Tuning a nanobody against a bacterial chemoreceptor zinc-binding domain

The starting design is a 114-residue nanobody, modelled against a mostly helical surface of a chemoreceptor zinc-binding domain-containing protein from a Bryobacteraceae bacterium. Every structure and binding outcome here comes from computation, with nothing measured in the lab.

Target sequence: MDAKVMAKRSELVSMVRRAISSHIRWRAYAQGLVAGVPVTEDKLPVAHTECRFGKWYFGEGMSAFGHLQIFKDIQGPHETLHAVYAQIHELVSRQRLAEAEAKLAQLTAISRTLIEQLELLEAEVGSR

Starting nanobody: QVQLVESGGGLVQVGGSLRLSCVVSGSIGSFNVMGWYRQAPGKRREMVADIFDDGSAIYAGSVKGRFTISRDNAKKTSYLQMNNVKPEDTGVYYCRLLLRIDYWGQGTQVTVSS

The two are predicted to dock like this:
Amino acid sequence: MDAKVMAKRSELVSMVRRAISSHIRWRAYAQGLVAGVPVTEDKLPVAHTECRFGKWYFGEGMSAFGHLQIFKDIQGPHETLHAVYAQIHELVSRQRLAEAEAKLAQLTAISRTLIEQLELLEAEVGSR
Amino acid sequence: QVQLVESGGGLVQVGGSLRLSCVVSGSIGSFNVMGWYRQAPGKRREMVADIFDDGSAIYAGSVKGRFTISRDNAKKTSYLQMNNVKPEDTGVYYCRLLLRIDYWGQGTQVTVSS
Repeated sequence: MDAKVMAKRSELVSMVRRAISSHIRWRAYAQGLVAGVPVTEDKLPVAHTECRFGKWYFGEGMSAFGHLQIFKDIQGPHETLHAVYAQIHELVSRQRLAEAEAKLAQLTAISRTLIEQLELLEAEVGSR
Repeated sequence: QVQLVESGGGLVQVGGSLRLSCVVSGSIGSFNVMGWYRQAPGKRREMVADIFDDGSAIYAGSVKGRFTISRDNAKKTSYLQMNNVKPEDTGVYYCRLLLRIDYWGQGTQVTVSS
């Protein structure tokens, strides 16, 4: 197997695993927000293009894997997760806790979808 | 299949201490969040504490400074040390594992008596 292909596969696996970990953490932070636990500055909402995974996804990741449908399928759930997290943060900041709690269900569903797609992407690339 | 088993619940006097344990069976991978939630009669289930795979933790304001969550990754176990307990700490305590979905234990009763 070509050394360059192995390096790109290794990078994808690393980025996917980091993305799963960080987005599980963001779900826990959102649950904490609704429970009255404030987040530190490094856990404030960011655009999906500005997180570490997002920068890789729209950059080198897209160049290397953007032809794969399983890779393209990540974009929607990833963007939606970031948007819903920002909505929860905003609702909590305005003391609209019931609405924020309702949004937690949406966040949980999107997080499940994103993690499933990331796992499928890792498996697809790892099988080559 | 993932299963969670709580232990350590029971009767404790106001100001006393109690330690809850939760053992996870099955494959859970490296990236997960363990936690404890509680539910008093007539109230919603509320978060008590979460602990991340790196050992960092977050706490509900009502328990911060009194409760400590910890974990042993080799034993796939989380612990909730409850100190200086109050009557409002009475409820069913549920162990929670956050992976792709939430997994919950059956709960263990904690009753704080005066």

Residues are numbered sequentially along each chain, without an antibody numbering scheme. In CDR1, F31 rests on target R17 and S21, and V33 on target A28. In CDR2, F52 covers target R25, A28 and Y29, while D53 and D54 both form salt bridges with that R25.

CDR3 gathers around target R27: L98 lies against it, the backbones of L99 and R100 hydrogen-bond to it, and D102 pairs with its charge. The loop also reaches target Q31, R112 and E116. From the framework, R44 pairs with target E101 and M47 touches target V37.

1. Q: Hypothetically, would F31N with D54W make this nanobody better or worse at binding? A: Worse, the prediction says. Asparagine removes the ring that rests on target R17 and S21, while tryptophan removes a negative charge paired with target R25. Either loss could matter, but the mutations come together and the design has no reliable pose to tell them apart.

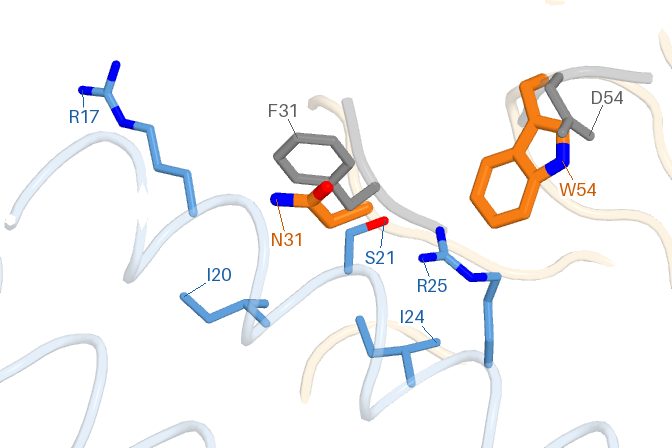
F31N and D54W beside target R17, I20, S21, I24 and R25, with old side chains gray, new ones orange and target residues blue. Here and below, any dashes link polar atoms that lie close in one sampled model; only those that persist from model to model count as bonds in the text.

2. Q: Does S56L enhance binding to the target? A: No, predicted binding is diminished. S56 in CDR2 only grazes target R25. A larger, greasy side chain may suit that charged edge poorly, though the leucine cannot be placed with any certainty.

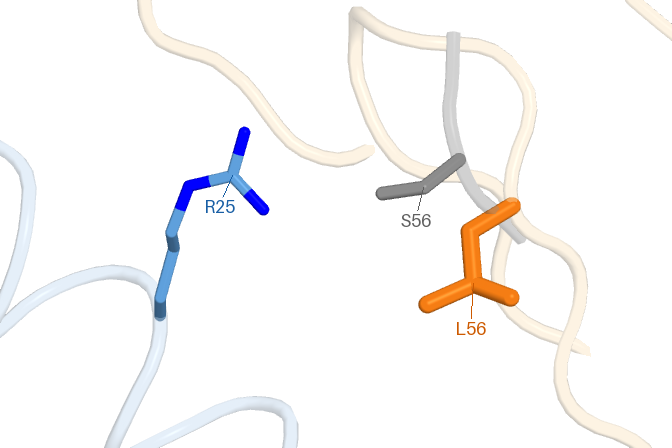
S56L shown with target R25.

3. Q: Should I worry that F31T with D102W might wreck binding? A: Yes, binding is predicted to worsen. CDR1 again loses its ring against target R17 and S21, and CDR3 gives up its salt bridge to target R27. No dependable pose emerges, and neither mutation can be blamed alone.

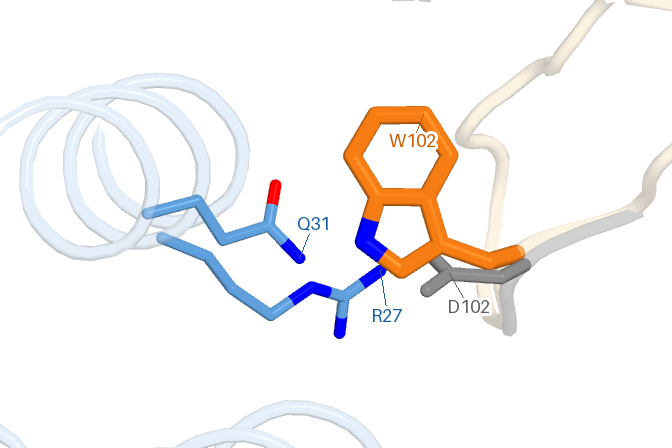
D102W laid onto the earlier design's pose, with target R27 and Q31.

4. Q: Would F52W make for a worse binder or a better one? A: A worse one, as computed. The CDR2 phenylalanine fits against target R25, A28 and Y29. Tryptophan is also aromatic, so its larger double ring may simply be too much for the space, although its position remains unresolved.

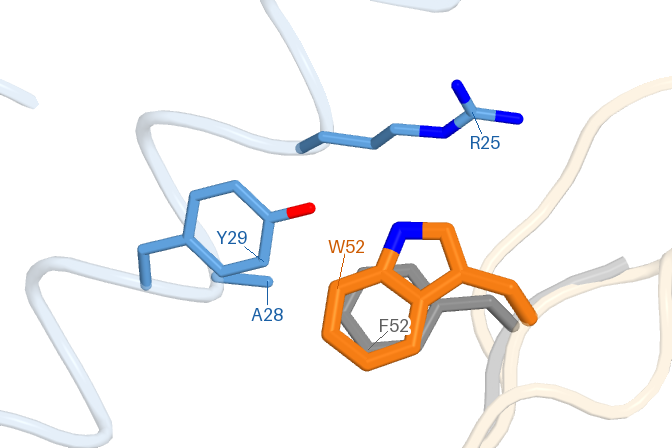
F52W beside target R25, A28 and Y29.

5. Q: Is binding enhanced by I101R? A: No, it is expected to weaken. I101 in CDR3 leans on target R112, with target R27 nearby. Another positive charge could be repelled there, but there is no trustworthy pose to confirm it. The starting nanobody remains the best design so far.

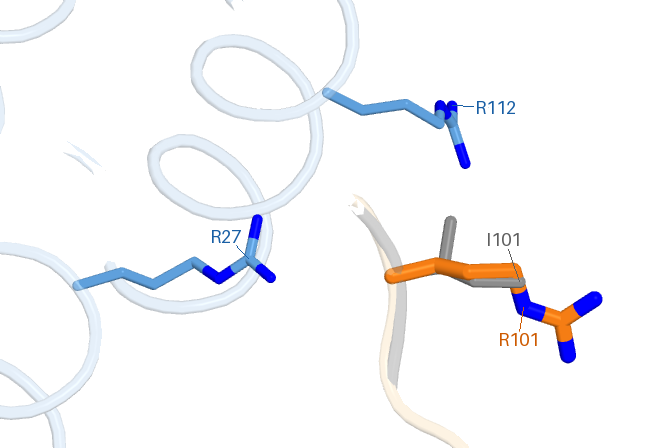
I101R laid onto the earlier design's pose, with target R27 and R112.

6. Q: I'm worried R100Y might hurt binding. Should I be? A: No, it is predicted to enhance it. Tyrosine keeps the backbone hydrogen bond to target R27 but gives up arginine's contact with target R112 and salt bridge to E116. It lies along target I115, E116 and E119 and hydrogen-bonds to E119, while binder F31 gains contact with target I20. A ring with a polar tip seems well matched to this partly greasy, partly acidic patch. R100Y is carried forward.

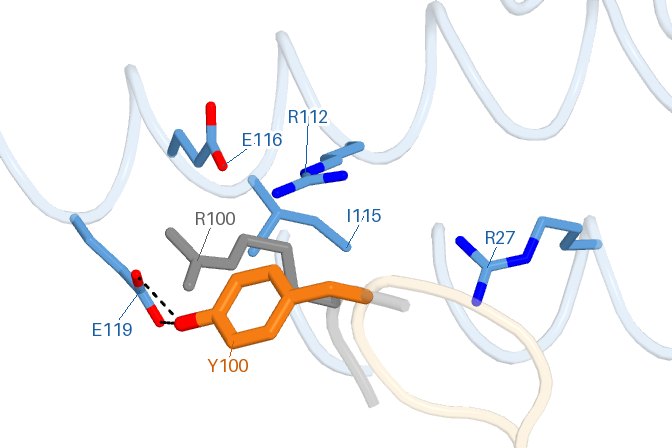
R100Y with target R27, R112, I115, E116 and E119.

7. Q: Suppose F52Y and L99Y are made together: better binding or worse? A: Better, by prediction. Y52 stays against target R25 and Y29 but leaves A28. Y99 keeps its backbone bond to target R27, adding contact with target I24 and a hydrogen bond to E119. Binder V33 now reaches target R25, binder L98 reaches target Q31, and a backbone bond to target R27 passes from binder Y100 to I101. The credit cannot be divided, and both mutations are kept.

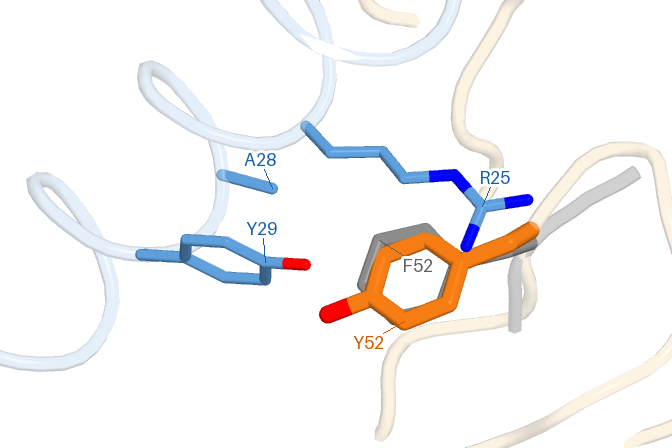
F52Y beside target R25, A28 and Y29.

8. Q: Is binding enhanced by Y52F combined with S56F? A: No, modelled binding is diminished. F52 regains target A28, but F56 finds no lasting partner. Binder V33 loses target I24 and R25, and binder D53 loses a hydrogen bond to target S21. The pair seems to loosen the neighboring contacts, though which mutation does so is unclear.

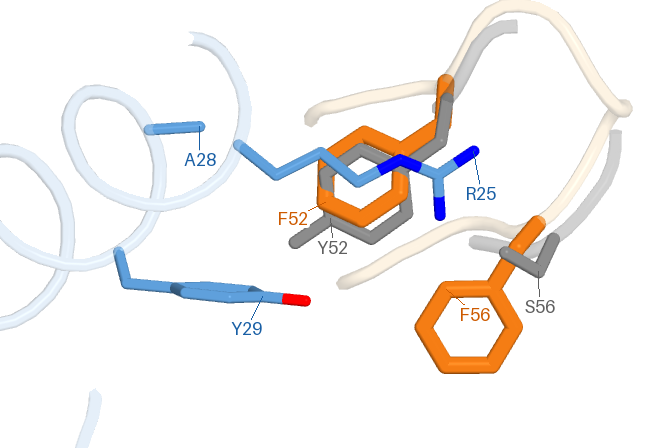
Y52F and S56F with target R25, A28 and Y29.

9. Q: Is there reason to fear for binding with Y99I? A: Yes, it is predicted to become far worse. Isoleucine has neither the ring that meets target I24 nor the hydroxyl to bond with target E119. Its branching close to the backbone might also disturb CDR3 around target R27, but without a credible pose that is conjecture.

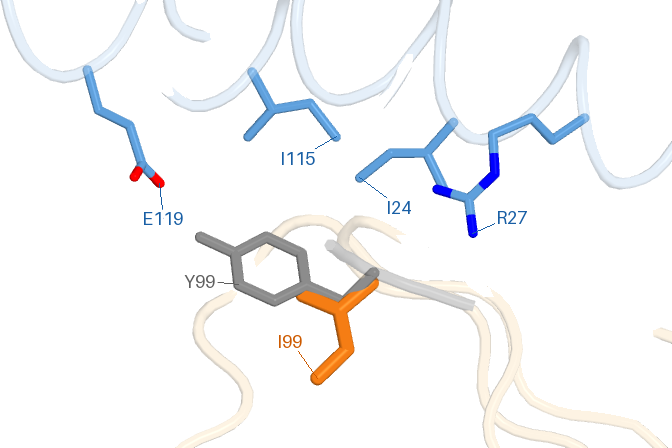
Y99I laid onto the earlier design's pose, with target I24, R27, I115 and E119.

10. Q: Would Y99W leave the nanobody worse or better at binding? A: Better, according to the prediction. Tryptophan keeps the backbone bond to target R27 but drops tyrosine's contacts with target I24 and E119, and binder Y100 loses touch with target E116. The contacts do not explain the gain. Y99W joins the best design so far.

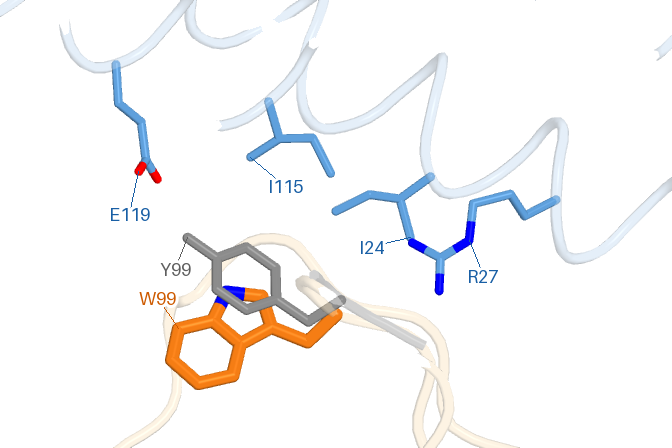
Y99W with target I24, R27, I115 and E119.

11. Q: Does the D54Y design show enhanced binding? A: No, predicted binding is greatly diminished. This lone CDR2 mutation removes a salt bridge to target R25, and the nanobody no longer settles into a clear pose. The lost charge is a likely cause, though tyrosine's bulk may contribute.

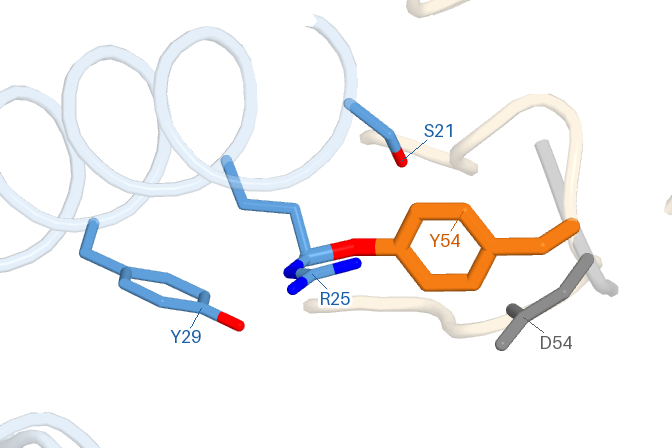
D54Y beside target S21, R25 and Y29.

12. Q: Should I be concerned that I101G might spoil binding? A: No, binding is expected to improve. Glycine gives up isoleucine's contact with target T108 but holds the backbone bond to target R27. Binder Y100 gains contact with target R112, and framework Y37 now hydrogen-bonds to the backbone of target G32. Removing the side chain may let the nanobody seat more snugly. I101G is carried forward.

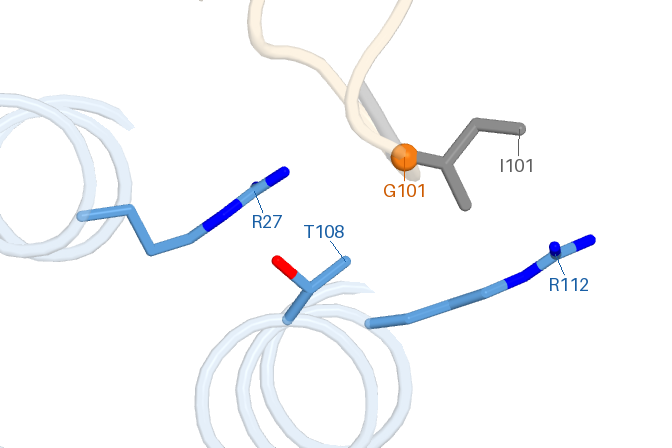
I101G with target R27, T108 and R112.

13. Q: Hypothetically, is binding better or worse with W99E? A: Worse, as modelled. The backbone bond to target R27 survives, and binder L98 even regains contact with target Q31, so the contacts offer no clear cause. Together with the isoleucine result, this suggests that position 99 prefers a large aromatic side chain.

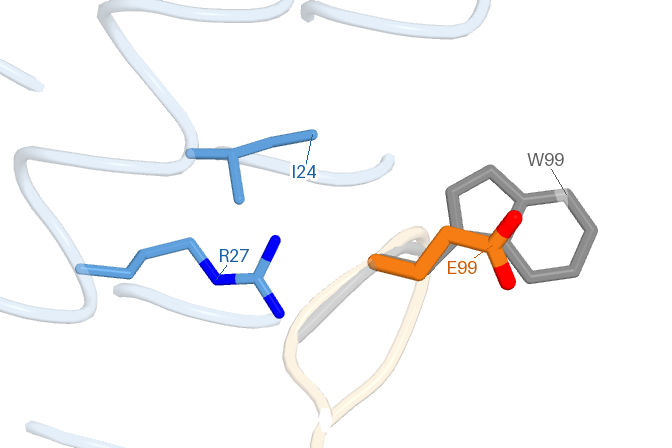
W99E beside target I24 and R27.

14. Q: Is binding to the target enhanced by G101R? A: No, it is computed to weaken. The backbone still bonds to target R27 and binder L98 picks up target Q31, but binder Y100 loses target R112. Arginine has now fared worse than both isoleucine and glycine here, consistent with a long, positive side chain being unwelcome near the target's arginines.

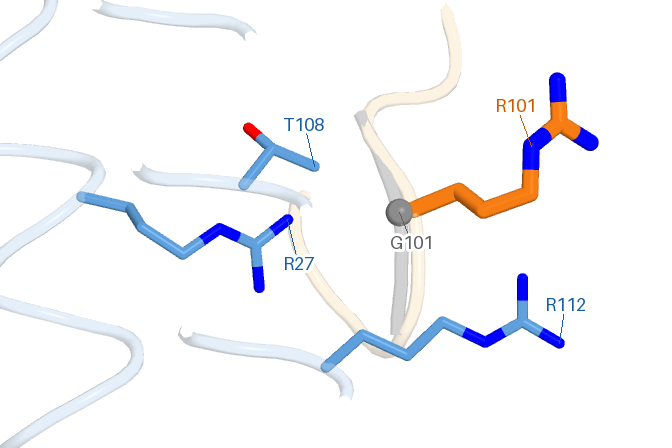
G101R with target R27, T108 and R112.

15. Q: I'm uneasy about what D53L with Y100W might do to binding. Should I be? A: Yes, the prediction is far worse. Leucine cannot make D53's salt bridge to target R25 or its hydrogen bond to target S21. Tryptophan removes the hydroxyl available to target E119 and enlarges a ring that fits against target R112 and I115. With two mutations and no reliable pose, their shares of the damage are unknown.

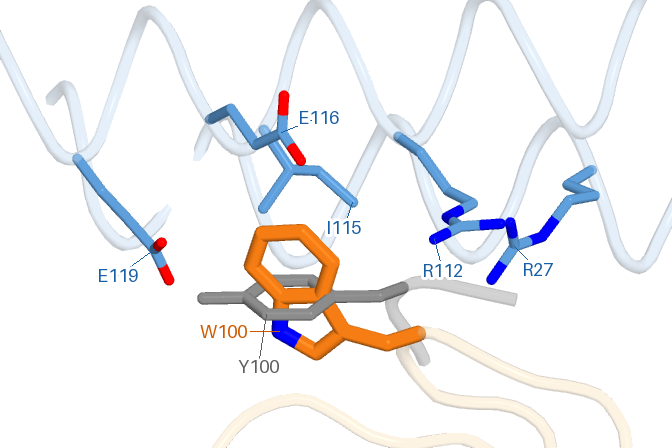
Y100W with target R27, R112, I115, E116 and E119.

16. Q: Would S56T make binding worse or better? A: Neither, with predicted binding about the same. Serine merely brushes target R25, and threonine makes no persistent contact. Binder V33 loses target I24, apparently at little cost. A small polar replacement seems tolerable at this edge, but the best design so far keeps S56.

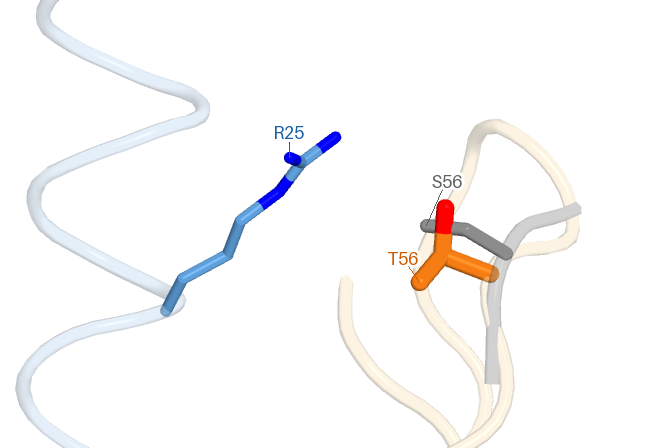
S56T shown with target R25.

17. Q: Does Y100S enhance binding? A: No, predicted binding is diminished. Tyrosine spans target R112, I115 and E119 and hydrogen-bonds to E119, whereas serine only skims target R27 and R112. Binder L98 gains target Q31, which does not make up the difference. A hydroxyl seems to need the ring's reach and surface to be useful here.

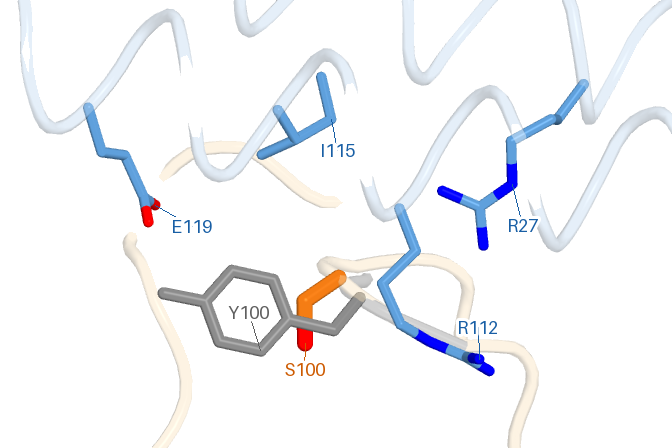
Y100S with target R27, R112, I115 and E119.

The best design overall is design 12, which carries F52Y, L99W, R100Y and I101G and is predicted to bind far better than the starting nanobody, with a confidently modelled interface.

Final sequence: QVQLVESGGGLVQVGGSLRLSCVVSGSIGSFNVMGWYRQAPGKRREMVADIYDDGSAIYAGSVKGRFTISRDNAKKTSYLQMNNVKPEDTGVYYCRLLWYGDYWGQGTQVTVSS

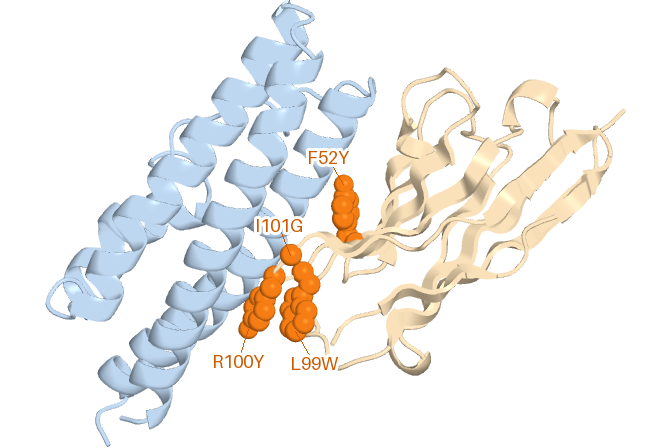
The whole final complex, with the target pale blue, the binder pale orange and side chains that differ from the start as orange spheres.

So what does this target want from a binder? The predictions favor acidic partners for its arginines: binder D53 and D54 for target R25, and binder D102 for target R27, which also holds the CDR3 backbone at positions 99 and 101. The case is clearest for D54, the only one of these acids mutated alone.

Around those charges, the predictions favor particular rings on the binder. Tyrosine at 100 covers target R112, I115 and E119, tryptophan does best at 99, and the best design has Y52 against target R25 and Y29 and F31 against target R17, I20 and S21. Glycine is preferred at binder position 101, and a small polar residue suffices at 56. Binder V33, Y37, R44, M47, R96 and L98 complete the interface, though no design tests them.

On the binder, the predictions argue against trading the acids for bulky neutral residues, putting arginine at 101 or tryptophan at 52, adding greasy bulk at 56, and removing the rings at 99 or 100.